# Mutating an antibody Fv against a Capnocytophaga Fic family protein

The surface this antibody Fv covers is made of helical segments, their adjoining loops and a short strand, and it mixes charged side chains with hydrophobic ones and exposed backbone. It belongs to a Fic family protein from Capnocytophaga, and the sequence used may be a single domain. All structures and outcomes here are computed predictions, and none has been tested experimentally.

Target sequence: QGVENSRSKTQGVKRQGVKRQGVEKARSNKKEKIIERIIAFCQEPHTLQEIAQELGFSDRYKMKRKYINPLLGDVLQMTSVESKNAPTQKYVVISK

Starting design: VH: EVQLVESGGGLIQPGGSLRLSCAASGFTISDSHMSWVRQAPGKGLEWVSVIWLEDETGYADSVKGRFTISRDNSKNTLYLQMSSLRAEDTAVYYCARRSQDGKGYWGQGTMVTVSS VL: DIQMTQSPFTLSASVGDRVTITCRASQSIVNALNWYQQKPGKAPKLLIYAASNLQSGVPSRFSGSESGTDFTLTISSLQPEDFATYYCQQTFDTPYTFGQGTKVEIK

The predicted pose of the binder on its target:
Amino acid sequence: QGVENSRSKTQGVKRQGVKRQGVEKARSNKKEKIIERIIAFCQEPHTLQEIAQELGFSDRYKMKRKYINPLLGDVLQMTSVESKNAPTQKYVVISK
Amino acid sequence: EVQLVESGGGLIQPGGSLRLSCAASGFTISDSHMSWVRQAPGKGLEWVSVIWLEDETGYADSVKGRFTISRDNSKNTLYLQMSSLRAEDTAVYYCARRSQDGKGYWGQGTMVTVSS
Amino acid sequence: DIQMTQSPFTLSASVGDRVTITCRASQSIVNALNWYQQKPGKAPKLLIYAASNLQSGVPSRFSGSESGTDFTLTISSLQPEDFATYYCQQTFDTPYTFGQGTKVEIK
Repeated sequence: QGVENSRSKTQGVKRQGVKRQGVEKARSNKKEKIIERIIAFCQEPHTLQEIAQELGFSDRYKMKRKYINPLLGDVLQMTSVESKNAPTQKYVVISK
Repeated sequence: EVQLVESGGGLIQPGGSLRLSCAASGFTISDSHMSWVRQAPGKGLEWVSVIWLEDETGYADSVKGRFTISRDNSKNTLYLQMSSLRAEDTAVYYCARRSQDGKGYWGQGTMVTVSS
Repeated sequence: DIQMTQSPFTLSASVGDRVTITCRASQSIVNALNWYQQKPGKAPKLLIYAASNLQSGVPSRFSGSESGTDFTLTISSLQPEDFATYYCQQTFDTPYTFGQGTKVEIK
């Protein structure tokens, strides 16, 4: 009952809350490491498939939504004027 | 040209709910990252929420579970659904666009006052 | 969370002065840093994105640079319209935190 109720439950909720906090922290560290690897790899232009292969993701579109899209326009840029979703599209770190 | 027009602000009691709207023109809202940023009176800027391409979202810890960012592409409009409002949510709320080429645009803001 | 420490908080300057404003990130953010200008009663305006890229329509007297986790906004020759508050923002990872702001005032 996560909403199980608007109020917390007994000790189970406390233990679950602590466990959730630990999981959220571990996910944050994993996300930062993934972002760092993407930035390092994308010092040179690469396709979505190449990035997914380098990082070990089997679902390149899930990787795009979760990790690439948040970086577009701030850290990464697309290199091609072709269709945004073309398999030949490449991604590179925005240079000075 | 590109315009962002926020609306829906007003005076609300603590615990209340309010939905902010941001009508976009000059671009297709689904092609950009859209954000909400707020500024309490006399204070600095605070990032609130983002909706990225393909509708993944992110939130500041202070609003997680209380605010929901969304957009309606048929109306070219961004929303911020706010609930369980608190006095510290009092601020001008700006919607902001970041295009994929780095260009940035801001609306004029809408004031939300949370007071008894 | 990534903290952005902006300095100075207030800066007094005359028209024609060279003005520098700094932001320090609490960790590496690569070049994911934006600079904004805000005048009283107005929305912020993007000046610089990705640390050093000038937004379209922004005068060339504005520039940005980086060294490690230190980022600098420079106005090479301050103009009357440049008296405003300036903010940096990191866009590397959520929450996308802002610096505290630098108010540039007429001397």

Residues are numbered sequentially along each chain, not by an antibody numbering scheme. Each round mutates the best design so far, called the incumbent, and compares the variant with it.

## Round 1: heavy-chain L53F

Heavy-chain Leu53, in CDR-H2, rests against target Asn69 and hydrogen-bonds to it through its own backbone. L53F substitutes a larger, aromatic side chain.

The variant underperforms the starting design in silico by a wide margin. No reliable binding mode emerges, so the cause is uncertain, though the ring may be hard to accommodate in this particular design.

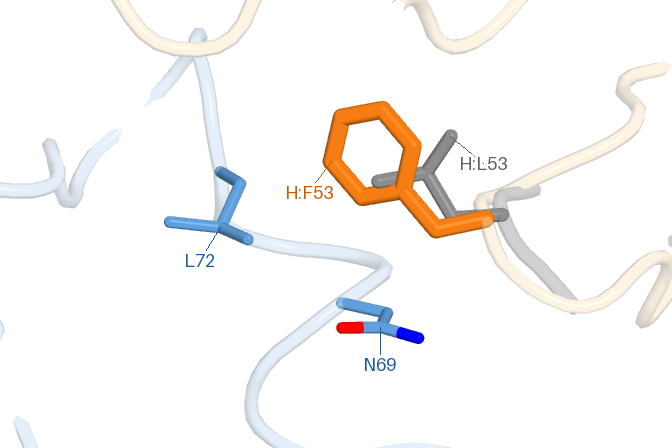
Heavy-chain L53F near target Asn69 and Leu72, with the old side chain in gray, the new one in orange and target residues in blue. Here and below, any dashes link polar atoms that lie close in one sampled model; the discussion ignores those that don't recur across predictions.

## Round 2: heavy-chain Q100T

In CDR-H3, heavy-chain Gln100 lies against Met78 on the target's strand. Q100T makes this side chain shorter and branched.

In silico, the variant underperforms, and its placement on the target is uncertain. Threonine may lack the reach to cover the methionine.

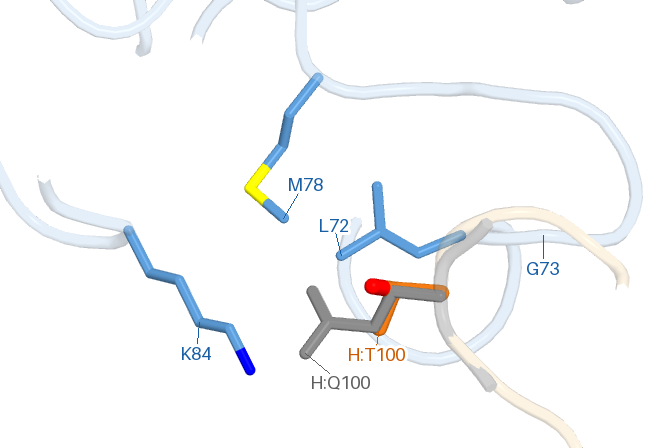
Heavy-chain Q100T with target Leu72, Gly73, Met78 and Lys84.

## Round 3: heavy-chain D31Y

Heavy-chain Asp31 of CDR-H1 only grazes target Lys84. D31Y exchanges its negative charge for a bulky aromatic ring.

This design underperforms in silico and yields no dependable complex. An acid near a lysine may be useful even with little direct contact, or the tyrosine may be too large.

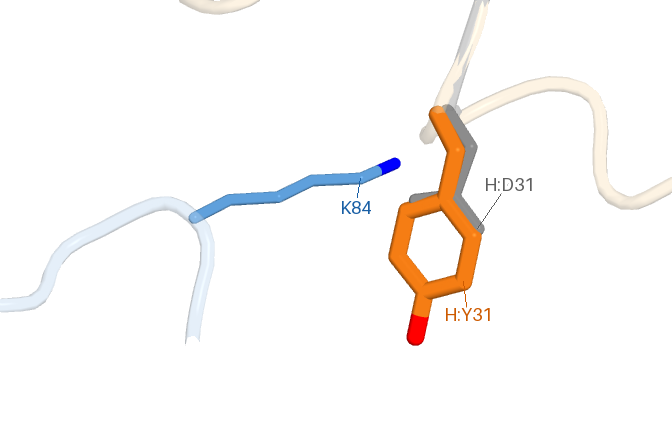
Heavy-chain D31Y, laid onto the earlier design's pose, beside target Lys84.

## Round 4: light-chain N53V

N53V places a hydrophobic residue in CDR-L2, where light-chain Asn53 brushes target Ile94, Ser95 and Lys96.

The mutant underperforms in silico, so the starting design remains the incumbent. The prediction settles on no clear arrangement, and the asparagine's marginal contacts do not explain the loss.

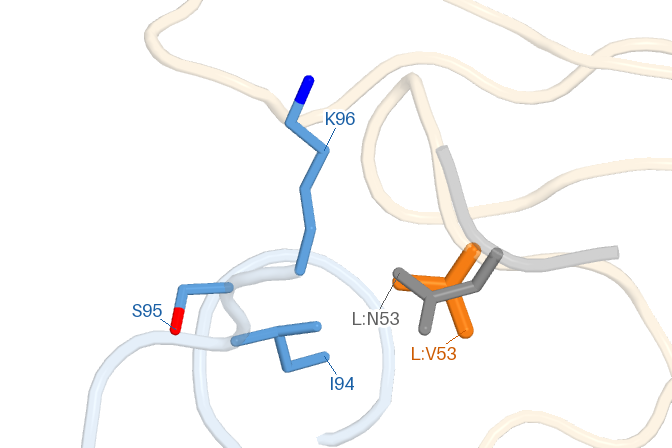
Light-chain N53V with target Ile94, Ser95 and Lys96.

## Round 5: light-chain N31I

Light-chain Asn31, in CDR-L1, hydrogen-bonds to the backbone of target Ile94. N31I removes that polar group in favor of a branched hydrocarbon.

The variant outperforms the starting design in silico and becomes the incumbent. Light-chain Ile31 now packs against target Val75, while heavy-chain Leu53 loses its packing on target Asn69. Covering a hydrophobic residue appears to be worth more here than the lost hydrogen bond, for which water could readily compete.

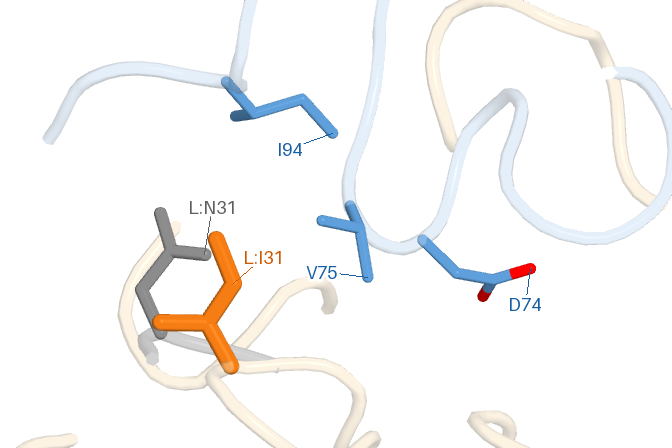
Light-chain N31I with target Asp74, Val75 and Ile94.

## Round 6: heavy-chain E56T + light-chain V30I

Heavy-chain Glu56 of CDR-H2 lies along target Arg65 and forms a salt bridge with it, and light-chain Val30 of CDR-L1 contacts target Ile39. E56T + V30I removes the charge from the first and enlarges the second.

The pair performs about as well as the incumbent in silico and is not retained. Heavy-chain Thr56 hardly reaches Arg65, and light-chain Ile30 keeps the Ile39 contact. The salt bridge may matter little, although opposing effects of the two mutations could also cancel.

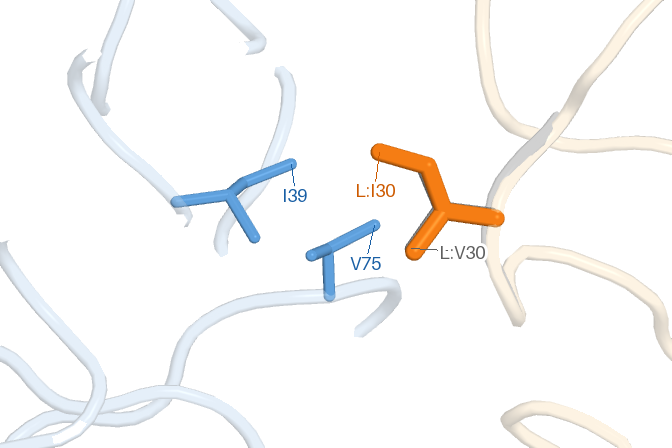
Light-chain V30I with target Ile39 and Val75.

## Round 7: light-chain T91E

In CDR-L3, light-chain Thr91 sits against target Asp74 and hydrogen-bonds to it. T91E introduces a longer, acidic side chain.

The result underperforms heavily in silico, with no credible docked structure. The likely reason is that a hydroxyl able to donate a hydrogen bond to the aspartate gives way to a carboxylate that repels it.

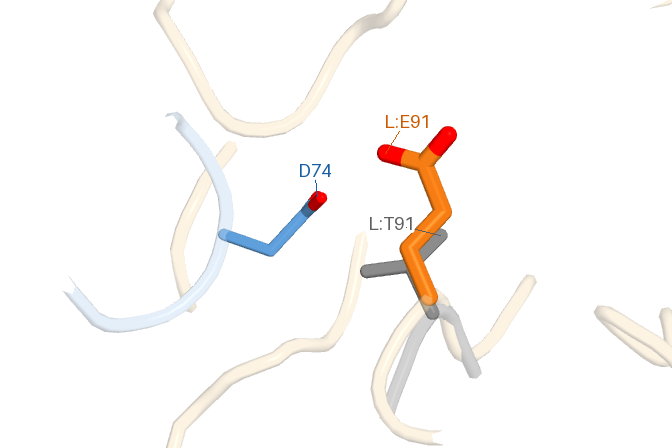
Light-chain T91E, laid onto the earlier design's pose, beside target Asp74.

## Round 8: heavy-chain R98Y + light-chain N34A

Heavy-chain Arg98 of CDR-H3 forms a salt bridge with target Asp74 and a hydrogen bond to the backbone of target Gly73. Light-chain Asn34 lies just within reach of the same aspartate. R98Y + N34A replaces them with an aromatic residue and a small nonpolar one.

Together they severely underperform the incumbent in silico. The complex cannot be modelled with confidence. Loss of the arginine's charge is a plausible cause, but this round cannot separate the two mutations.

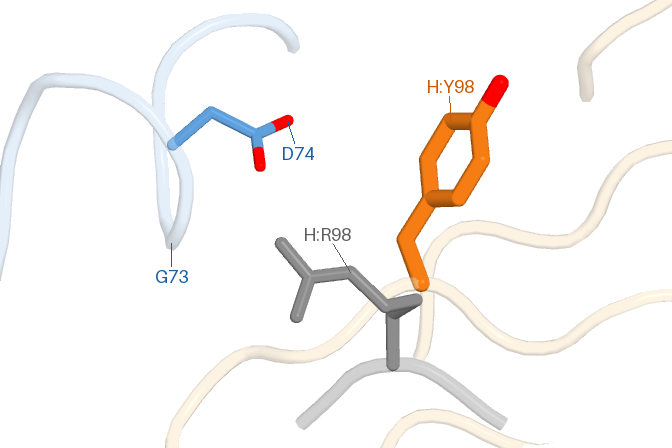
Heavy-chain R98Y with target Gly73 and Asp74.

## Round 9: heavy-chain R98F

R98F changes heavy-chain Arg98 alone, replacing the partner of target Gly73 and Asp74 with a nonpolar ring.

This variant also underperforms by a large margin in silico and has no reliable binding mode. Mutating the arginine is therefore enough to undermine the predicted interface. Neither phenylalanine nor tyrosine can balance the aspartate's charge, which may account for both results.

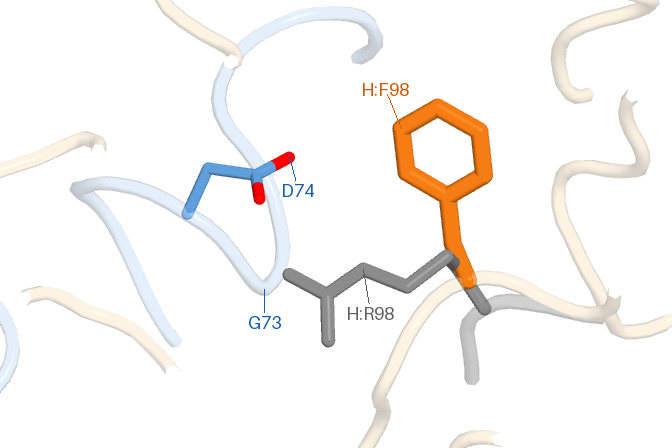
Heavy-chain R98F, laid onto the earlier design's pose, with target Gly73 and Asp74.

## Round 10: light-chain N34D

Light-chain Asn34, at the end of CDR-L1, makes only glancing contact with target Asp74. N34D keeps its shape and adds a negative charge.

The mutation underperforms in silico and is discarded. The model puts light-chain Asp34 close to target Asp74, suggesting repulsion between like charges, as in round 7.

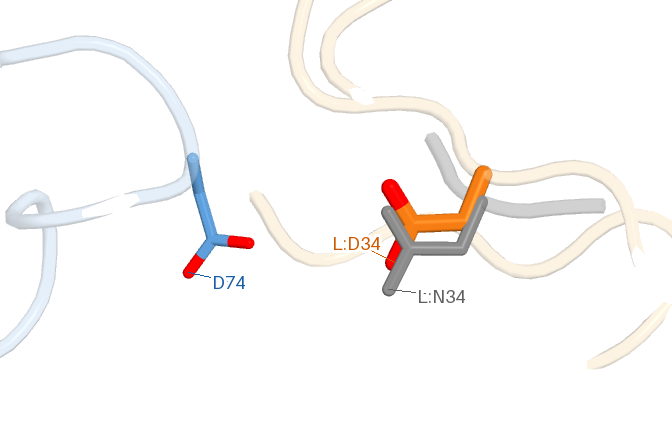
Light-chain N34D beside target Asp74.

## Round 11: heavy-chain H33N

In the incumbent, heavy-chain His33 of CDR-H1 hydrogen-bonds to the backbone of target Asn69 and Leu72. H33N swaps its ring for a smaller amide.

In silico, this design outperforms the incumbent and replaces it, carrying light-chain N31I forward. Heavy-chain Asn33 keeps the same hydrogen bonds, and heavy-chain Leu53 regains its packing on target Asn69. Light-chain Asp93 now packs against target Lys31, but also approaches the like-charged target Glu32. The unchanged bonds do not explain the gain; the smaller residue may let the surrounding loops seat better.

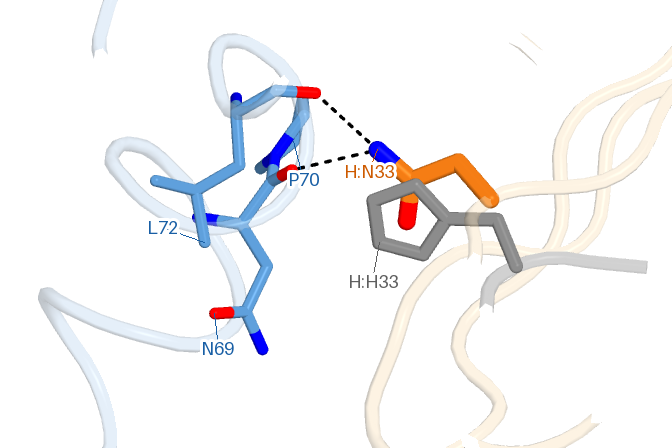
Heavy-chain H33N with target Asn69, Pro70 and Leu72.

## Round 12: heavy-chain S99A + light-chain A32L

Heavy-chain Ser99 in CDR-H3 skims target Gly73, and light-chain Ala32 in CDR-L1 scarcely reaches target Val75. S99A + A32L removes a hydroxyl from the first and extends the second.

The double mutant outperforms the incumbent in silico, and both mutations are kept. Heavy-chain Ala99 remains marginal, whereas light-chain Leu32 packs against target Ile35, Leu71 and Val75.

The binder also shifts on the target. Heavy-chain Arg98 gains packing on target Asp74, light-chain Gln27 moves its hydrogen bond from target Glu32 to target Ser28, and light-chain Ser28 bonds to that glutamate instead. Packing is lost between heavy-chain Glu54 and target Arg65, and between light-chain Val30 and target Ile39. Filling the hydrophobic patch is a plausible source of the gain, but neither mutation is tested alone.

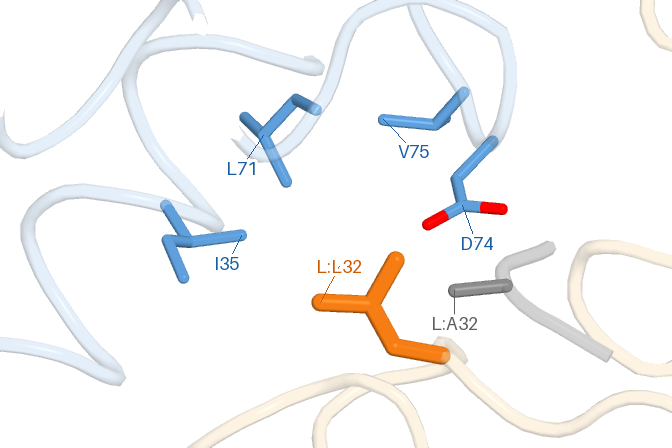
Light-chain A32L with target Ile35, Leu71, Asp74 and Val75.

## Round 13: heavy-chain N33D + light-chain D93E

Heavy-chain Asn33 bonds to the backbone of target Asn69 and Leu72, while light-chain Asp93 of CDR-L3 forms a salt bridge with target Lys31. N33D + D93E makes the first acidic and lengthens the second.

The combination underperforms sharply in silico, and no trustworthy complex is obtained. Aspartate cannot donate hydrogen bonds to backbone carbonyls and could be costly to bury, while the longer glutamate might approach target Glu32. Either mutation, or both, could be responsible.

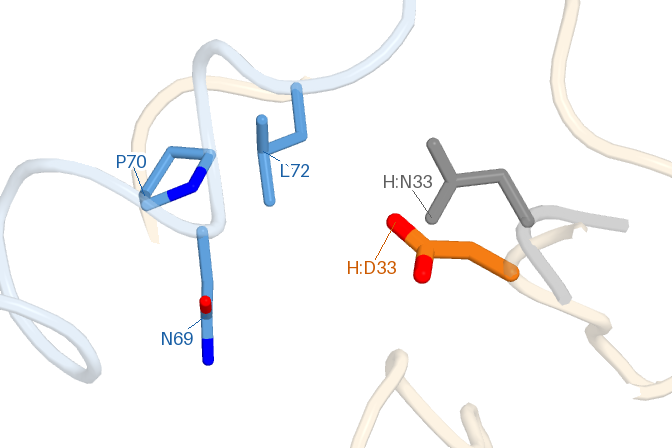
Heavy-chain N33D with target Asn69, Pro70 and Leu72.

## Round 14: heavy-chain L53F

L53F is now applied to a design in which heavy-chain Leu53 contacts both Asn69 and Leu72 of the target and retains its backbone hydrogen bond to Asn69.

The variant roughly matches the incumbent in silico and is not adopted. Heavy-chain Phe53 preserves these interactions and also reaches target Met78 and Lys84, without evident benefit. The contrast with round 1 suggests that tolerance of the ring depends on the rest of the design.

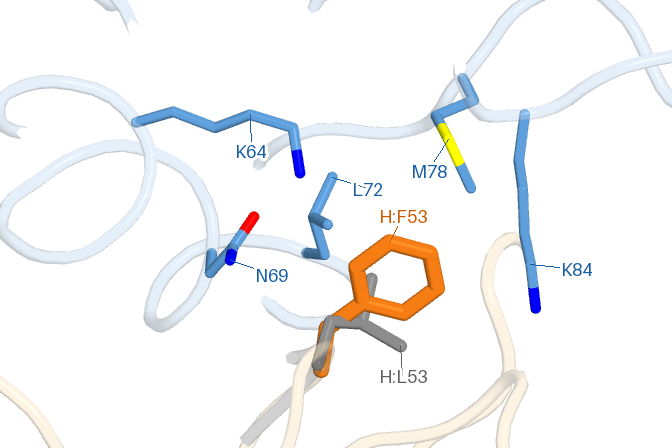
Heavy-chain L53F with target Lys64, Asn69, Leu72, Met78 and Lys84.

## Round 15: heavy-chain N33I + light-chain Y49I

N33I + Y49I puts isoleucine in place of heavy-chain Asn33, which bonds to the target backbone at Asn69 and Leu72, and of light-chain Tyr49, a framework residue resting on target Ile94.

Performance in silico is essentially unchanged, and the incumbent stays. Heavy-chain Ile33 only grazes target Asn69, Pro70 and Leu72, and light-chain Ile49 makes similarly faint contact with target Gly73, Asp74 and Ile94. Heavy-chain Gln100 gains packing on target Gln77, while heavy-chain Leu53 loses it on target Asn69. The hydrogen bonds from heavy-chain position 33 thus seem dispensable in this combination. If that position caused the loss in round 13, charge is the likelier explanation.

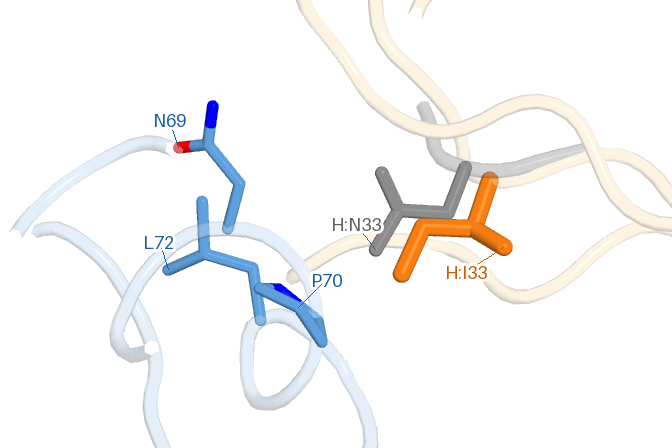
Heavy-chain N33I with target Asn69, Pro70 and Leu72.

## Round 16: heavy-chain E56Q

Heavy-chain Glu56 packs along target Arg65 and pairs with its charge. E56Q neutralizes the side chain while preserving its length.

The variant is on a par with the incumbent in silico and is not carried forward. Heavy-chain Gln56 keeps the packing without the salt bridge, and heavy-chain Leu53 loses its packing on target Asn69. Together with round 6, this suggests that the ion pair contributes little.

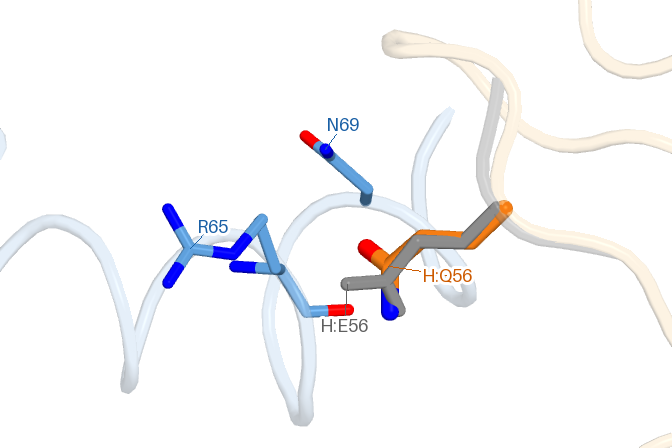
Heavy-chain E56Q with target Arg65 and Asn69.

## The resulting design

The best design is that of round 12, carrying heavy-chain H33N + S99A and light-chain N31I + A32L. It far outperforms the starting design in silico, and its interface is predicted with confidence.

Final design: VH: EVQLVESGGGLIQPGGSLRLSCAASGFTISDSNMSWVRQAPGKGLEWVSVIWLEDETGYADSVKGRFTISRDNSKNTLYLQMSSLRAEDTAVYYCARRAQDGKGYWGQGTMVTVSS VL: DIQMTQSPFTLSASVGDRVTITCRASQSIVILLNWYQQKPGKAPKLLIYAASNLQSGVPSRFSGSESGTDFTLTISSLQPEDFATYYCQQTFDTPYTFGQGTKVEIK

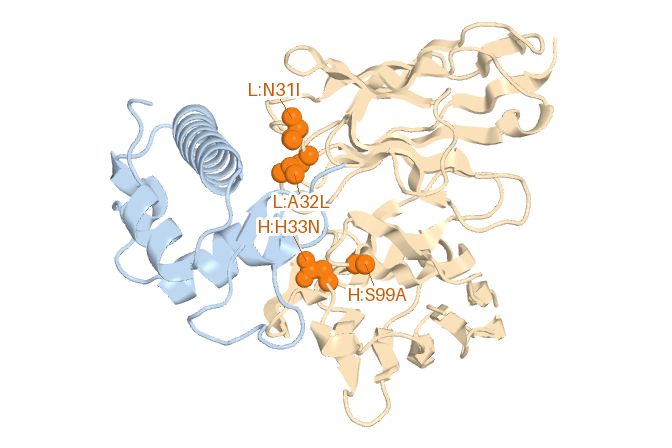
The whole final complex, with the target in pale blue, the binder in pale orange and side chains that differ from the start as orange spheres.

## What the predictions favor on this target

Target Asp74 appears to be the main polar anchor. The predictions favor arginine at heavy-chain 98, where it also bonds to the backbone of target Gly73, and a hydrogen-bond donor such as threonine at light-chain 91. They disfavor aromatic replacements for that arginine and acids at light-chain 34 or 91.

The hydrophobic patch of target Ile35, Ile39, Leu71 and Val75 favors aliphatic side chains in CDR-L1. Light-chain Ile31, which ends up against Ile39, helps on its own, and light-chain Leu32 covers the rest of the patch as part of a successful pair.

Around target Asn69 to Leu72, a compact neutral residue is favored at heavy-chain 33, with asparagine preferred to histidine and aspartate suspect. Heavy-chain Trp52 covers target Pro70, though it is never varied, and leucine is the safer choice at heavy-chain 53. Glutamine is preferred to threonine at heavy-chain 100, against target Met78.

Acids at heavy-chain 31, heavy-chain 54 and light-chain 93 pair with target Lys84, Lys64 and Lys31, respectively, in the final model. Of these, only the first is mutated alone, and tyrosine there is disfavored, as is valine at the peripheral light-chain 53. The salt bridge from heavy-chain 56 to target Arg65 appears optional. Overall, the predictions favor covering the hydrophobic patch while keeping a positive partner beside Asp74 and negative charge away from it.